# Designing a minibinder for N-acetylmuramoyl-L-alanine amidase

The target is an N-acetylmuramoyl-L-alanine amidase from Gammaproteobacteria.

Target sequence: MVIMKTCALVIGHKKNSPGAVNPTDGLSEFVFNEELAKAIESRVRGVFVQRVYRRTYSSLPEDINELEPNFIVSLHCNAFNRSATGTEVLYYHRSKTGKKIAEVLQNKLVDALGLTDRGIKAKSSEDRGGYLLKKTDAPCLIAEPFFIDNDDDLLTAQRHMGALIDAYTLAIEEMAECFA

Starting binder: MTEEEKVADAMVAIIKKIADGTPTDDDIKLLEEYVNKYLGNVPPDSANDLLDAAFKVLRLFLGDGEVEKLIMEVS

Co-folded model of the target and the binder:
């Protein structure tokens, strides 16, 4: 029996505090990313995907670490001024493996959406997202494939939803190979 | 209220709106003005750069503990 690698697939925010919303149609990060996570989970092969819901943000790293995943992908959407655009993936600045798997995910997300490649971003514990990135034991990524508050970015993601799901699916399968 | 306290309150309110996806154009302009005023020529190359710069300004006014609470709230 081959021991499968495990990915914790974390849905950013939660139902009663859903993160950023698109100001035109009210779609939230949580609603978008929960649907996305379910689709990814149903398609990934050769990797055991555990979908994770946030209890509280402060308890989230502990909850993830108890699962002992090989790597972690946290699903978010970006937001800023309704005009910012593009794809980025965040990783912990001291994680060499985090950087490597961030590159895998970033490249596939950019290819799927065709949005501006904002690159991968190294984050410290002092930065937004840094708590999760630092406090998780396994390499952790925060994916921000598009700006949900930008109508054009959101429309692009919705029109290319199949490609977006495939990008995450194939990225997770490829990232698992980094842990052999 | 001191001038620093007024600035800090305004910046915190704007950061929360950015996190929710609901800032006005005036909110963004004001946040940029405060960052430039207190850190100098820090042009926002991206959304993350402006927020990171804003957190640096807020650390000067509120201290690290209060800024960490804010970051946790909007994460």
């Amino acid at each position: 029996m081959v021991i499968m690698k495990t990915c914790a697939l974390v849905i950013g925010h939660k139902k009663n505090s859903p993160g950023a919303v698109n100001p035109t149609d009210g779609l939230s990060e949580f609603v978008f990313n929960e649907e996305l996570a379910k689709a990814i989970e149903s398609r990934v092969r050769g990797v055991f995907v555990q979908r994770v819901y946030r209890r509280t943000y402060s308890s989230l790293p502990e909850d993830i670490n108890e699962l002992e995943p090989n790597f972690i992908v946290s699903l978010h959407c970006n937001a800023f001024n309704r005009s910012a655009t593009g794809t980025e993936v965040l990783y912990y600045h001291r994680s060499k493996t985090g950087k490597k798997i961030a590159e895998v995910l970033q490249n596939k997300l950019v290819d799927a959406l065709g949005l501006t490649d904002r690159g991968i971003k190294a984050k410290s514990s002092e930065d937004r997202g840094g708590y999760l990135l630092k406090k998780t034991d396994a390499p952790c990524l925060i994916a921000e494939p598009f700006f949900i508050d930008n109508d054009d970015d959101l429309l692009t993601a919705q029109r290319h939803m199949g490609a977006l799901i495939d990008a995450y699916t194939l990225a997770i399968e490829e990232m698992a190979e980094c842990f052999a | 209220m001191t001038e620093e306290e007024k600035v800090a309150d305004a910046m915190v309110a704007i950061i929360k709106k950015i996190a929710d996806g609901t800032p006005t154009d005036d909110d963004i302009k004001l946040l940029e003005e405060y960052v430039n005023k207190y850190l100098g020529n820090v042009p926002p190359d991206s959304a993350n750069d402006l927020l990171d710069a804003a957190f640096k300004v807020l650390r000067l006014f509120l201290g690290d503990g209060e800024v960490e609470k804010l970051i946790m709230e909007v994460s």

Every structure here is modeled, and every binding outcome is a prediction drawn from those models, not a measurement.

## Helices 1, 3 and 4 and the first loop

What would you expect from the binder mutation M72->A? Expect weaker binding, likely. In helix 4, M72 rests against target Y57, S58 and Y131, whereas alanine reaches only Y57. Methionine's long, flexible side chain probably fills the space by these aromatic rings. The starting binder remains the parent, the best design so far and the basis for the next.

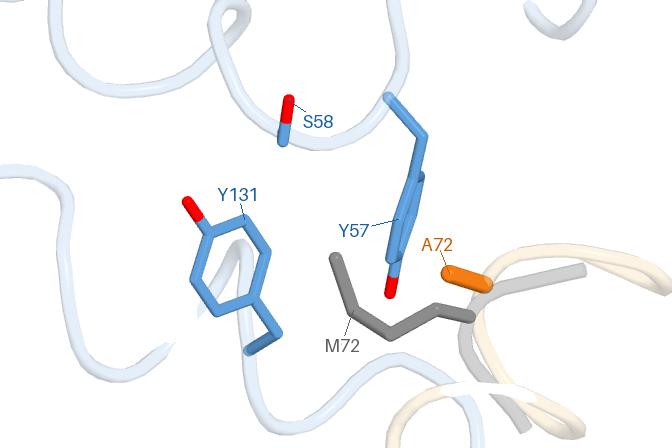
M72->A, with the old side chain in gray, the new one in orange, and target Y57, S58 and Y131 in blue. The close-ups each come from a single predicted structure, whose polar contacts are dashed; the text goes by what most predictions agree on, which may be fewer bonds.

Is a binder with D20->A and R59->Q better, worse or equivalent? It is predicted to be equivalent, so the parent stays. Loop position 20 loses its backbone hydrogen bond with target V21, and position 59 in helix 3 releases the backbone of target E126. Other contacts go too, but gains may compensate: binder D45, S46 and A47 now engage target R118, F147 and A79, respectively.

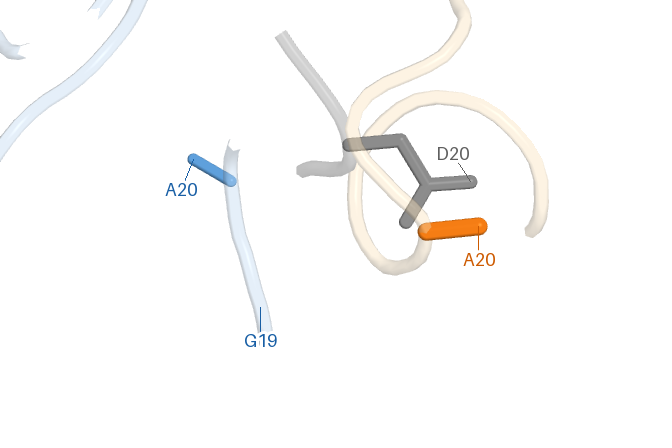
D20->A beside target G19 and A20.

If I18->G went into the binder, would the complex be more or less stable? Less stable, by prediction. I18 in helix 1 lies against target F80, while glycine only grazes target A20. Binder D20 changes partners, and binder V74 loses its hydrogen bond to target R128. Besides removing hydrophobic surface, glycine may loosen the helix.

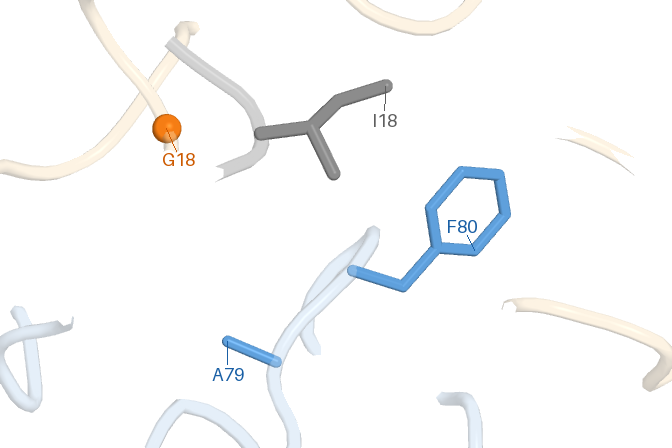
I18->G with target A79 and F80.

What happens when the binder carries A19->E and I71->W? Predicted binding deteriorates sharply. In the parent, A19 in helix 1 brushes target G19, A20 and R128, and I71 in helix 4 leans on that same arginine. The new design cannot be placed reliably on the target. Either larger side chain might crowd the site, but there are no contacts to confirm it.

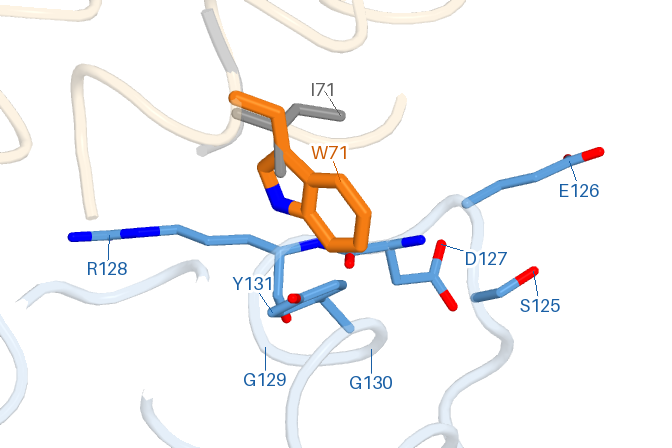
I71->W laid onto the parent's pose, with target S125 through Y131.

## Helix 2

Does I28->T weaken binding? No, modeled binding looks about the same. I28 in helix 2 sits against target F80 and N81, while the smaller, polar threonine hardly reaches F80. Binder I18, D20 and P23 also lose contacts. These losses are perhaps balanced as binder D45 forms a salt bridge with target R118, and binder S46 and A47 engage target F147 and A79.

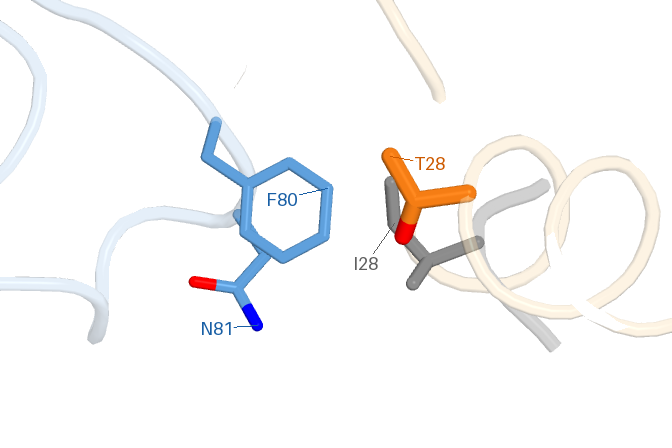
I28->T next to target F80 and N81.

Does I28->V improve binding? No, the prediction is roughly neutral. Valine, also branched and hydrophobic, preserves the packing against target F80 and N81, so isoleucine's extra carbon seems to add little. Neither this mutation nor the threonine is carried forward.

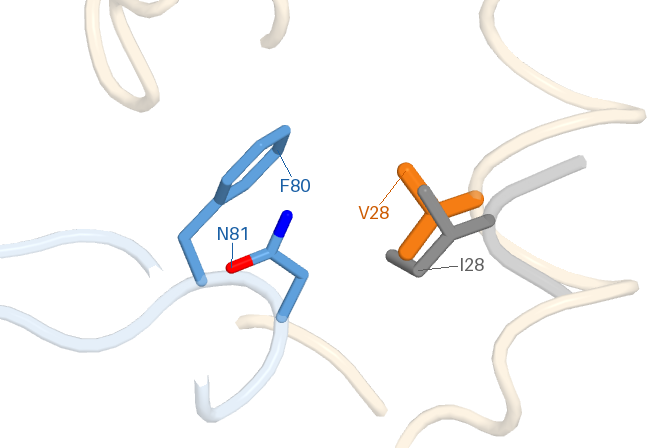
I28->V next to target F80 and N81.

## The loops and helix 4

What would you expect from D45->T? Expect much stronger binding, and this design becomes the parent. D45, in the loop before helix 3, has no lasting partner, but threonine hydrogen-bonds to target R118 through both backbone and side chain. Binder S46 settles against target F147, binder A47 pairs backbones with target A79, and binder N48 bonds to target R128. Binder I18, D20 and P23 lose contacts.

A similar rearrangement accompanies I28->T without a predicted gain, which suggests that the benefit lies in T45's own hydrogen bonds, perhaps helped by the new one from N48.

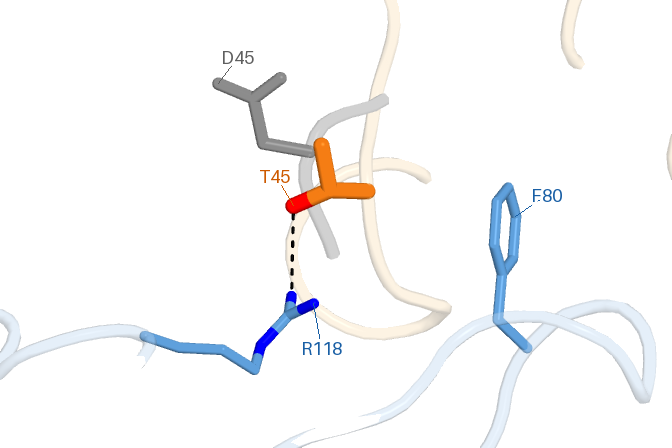
D45->T with target F80 and R118, the old binder laid onto the new pose.

With T45 in place, does M72->A give a better, worse or equivalent binder? A far worse one is predicted. Alanine again keeps target Y57 but gives up S58 and Y131. Added packing from binder I28 and A47 apparently cannot replace the methionine.

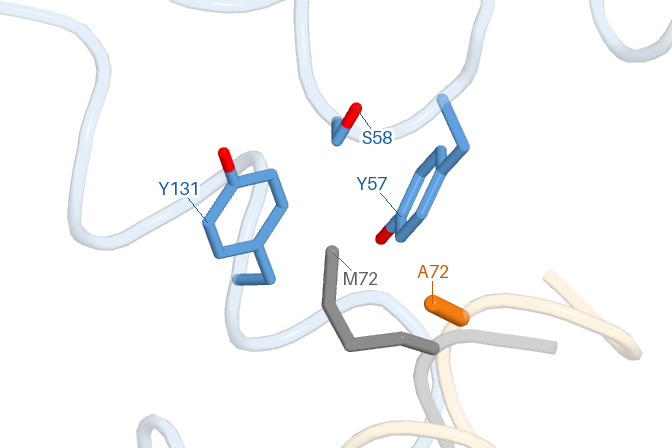
M72->A among target Y57, S58 and Y131.

Would P23->E make the complex more or less stable? It is modeled as about equally stable, and the mutation is not kept. In this parent, the loop proline only skims target R82, and glutamate only skims target F80, so there seems little to lose or gain.

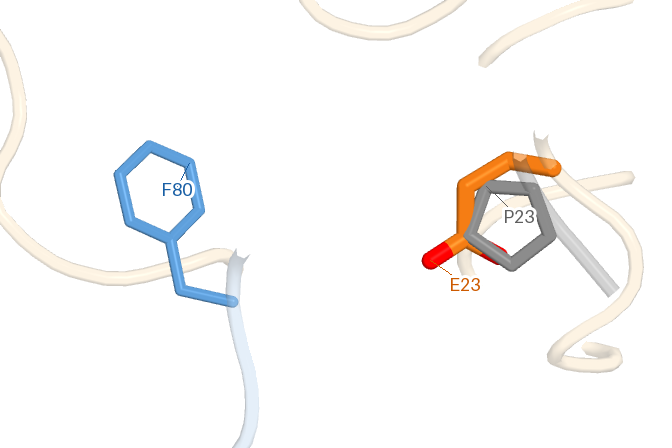
P23->E near target F80.

## Helix 3 and its surroundings

What happens to binding with E32->K and D49->N? It is predicted to deteriorate greatly. E32 in helix 2 lightly touches target F80, and D49 in helix 3 lies at the fringe of target R118 and K123. No dependable bound arrangement emerges for the new design. Both mutations make the binder more positive, which may suit this basic patch poorly, but their effects cannot be separated.

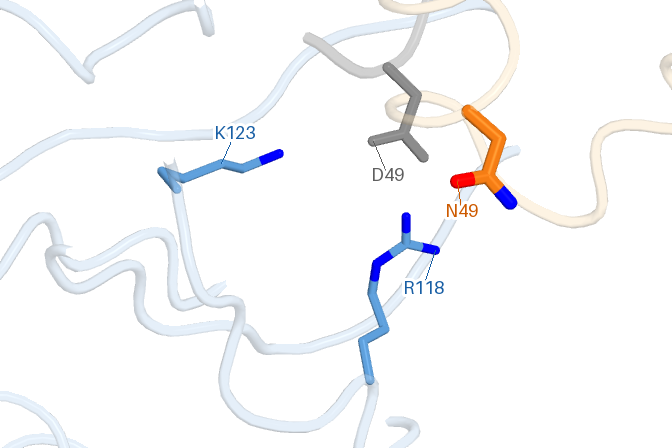
D49->N with target R118 and K123.

Does A47->L weaken binding? No, it is predicted to strengthen it, and L47 joins T45 in the parent. This helix 3 position keeps its backbone hydrogen bond with target A79 and adds packing against target F80. Covering that aromatic ring with a larger hydrophobic group plausibly helps, as may a new contact between binder R59 and target E126.

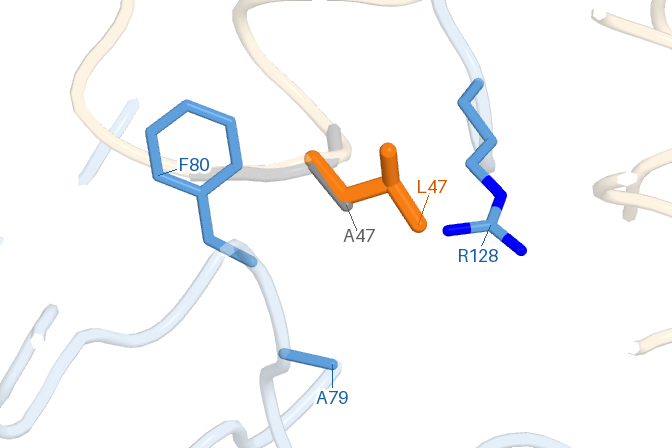
A47->L with target A79, F80 and R128.

Do D49->N and R59->I improve binding? No, they make predicted binding much worse. Position 49 loses its faint touch on target R118, position 59 leaves target E126, and binder L50 comes off target F80. Each mutation removes a charge near an opposite one on the target, so lost attraction is a reasonable guess. Both designs with N49 fare badly, but neither tests it alone.

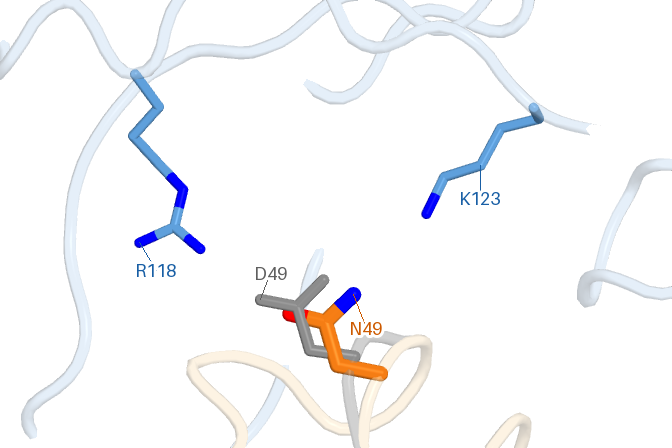
D49->N beside target R118 and K123.

If P44->K and L47->R went in, would the complex be more or less stable? Much less stable, the model predicts. Loop residue P44 and L47 both lie against target F80, which lysine scarcely reaches. R47 keeps the backbone bond with target A79, packs against it, bonds to the backbone of target F80 and forms a salt bridge with target D149.

Yet binder D52 loses its salt bridge to target K123, and binder R59 and V74 lose contacts too. The new polar bonds apparently cannot repay these losses and the reduced cover on F80.

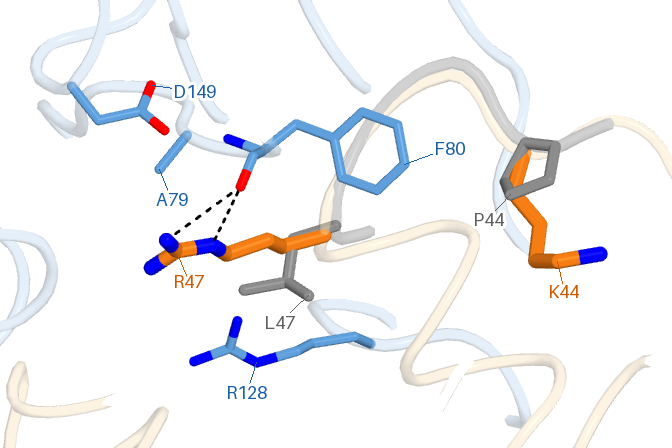
L47->R and P44->K with target A79, F80, R128 and D149.

What would you expect from S46->F and V74->P? Expect far weaker binding. Loop residue S46 nestles against target F147, and the backbone of V74 hydrogen-bonds to target R128. The design finds no convincing placement, so explanations are tentative: phenylalanine may be too bulky, and proline may distort the end of helix 4.

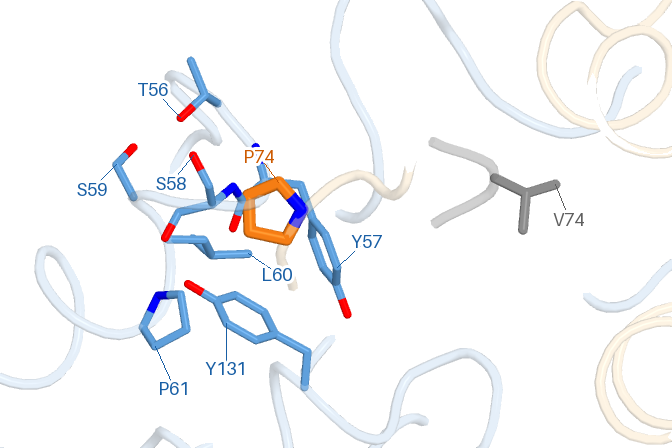
V74->P laid onto the parent's pose, with target T56 through P61 and Y131.

Does S46->V alone give a better, worse or equivalent binder? A much worse one, by prediction. Where serine fits against target F147, valine yields no trustworthy complex to inspect. The position may lack room for a branched side chain, or the loop may need a shape that serine adopts more easily.

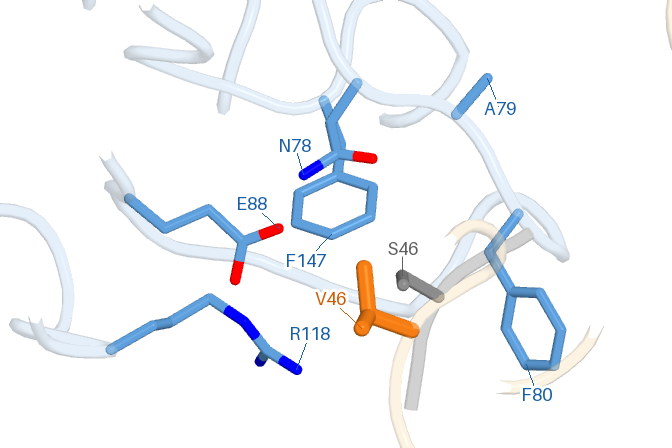
S46->V with target N78, A79, F80, E88, R118 and F147.

Would I28->L with L51->F make the complex more or less stable? It is predicted to be more stable, and both mutations are kept. I28 hardly meets target F80 in this parent, whereas leucine packs against F80 and N81. In helix 3, F51 retains the contact with target R128, and its ring may suit arginine's flat charged group. Binder D20 also gains hydrogen bonds to target S17 and G19. Neither mutation can be credited alone.

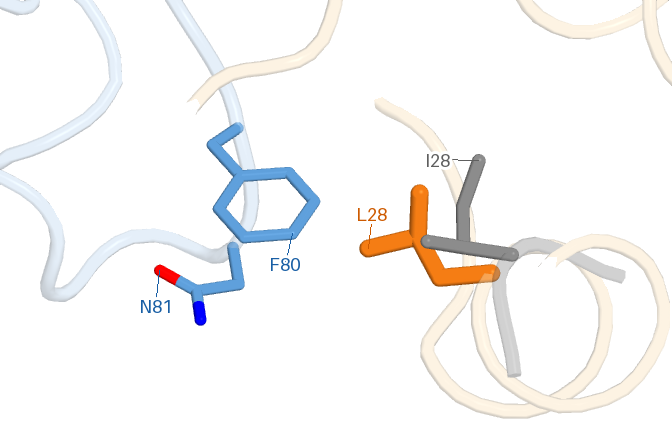
I28->L with target F80 and N81.

## The whole interface

The best design carries I28->L, D45->T, A47->L and L51->F, and is predicted to bind far better than the starting binder.

Final sequence: MTEEEKVADAMVAIIKKIADGTPTDDDLKLLEEYVNKYLGNVPPTSLNDLFDAAFKVLRLFLGDGEVEKLIMEVS

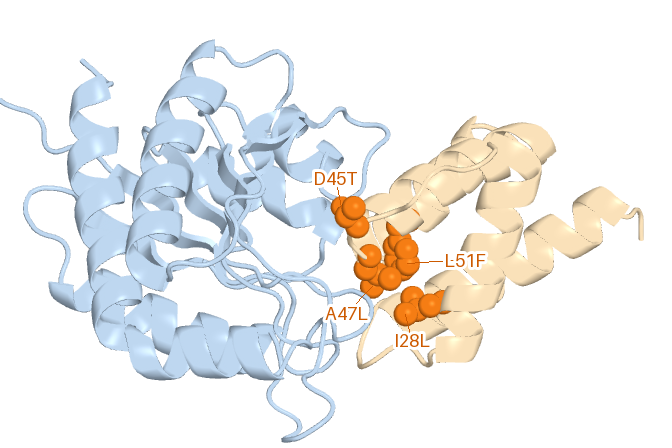
The final complex, with the target in pale blue, the binder in pale orange and the mutated side chains as orange spheres.

The predictions favor a binder anchored where the loop enters helix 3: threonine at 45 to hydrogen-bond with target R118, a small serine at 46 against target F147, and leucine at 47 with its backbone paired to target A79. Around target F80 they favor nonpolar side chains, such as binder L28 and P44, although L47's packing on that ring does not persist in the final model.

Elsewhere, they favor the long methionine at 72 against target Y57, S58 and Y131. The best design also sets binder F51 and F55 against target R128 and pairs binder D52 with target K123, though none of these is tested alone. Binder positions 23 and 28 appear more tolerant.

The predictions disfavor alanine at 72, glycine at 18 and valine at 46. On the less certain evidence of paired mutations, they also discourage enlarging positions 19 and 71, putting positive charges at 44 and 47, neutralizing D49, and placing proline at 74.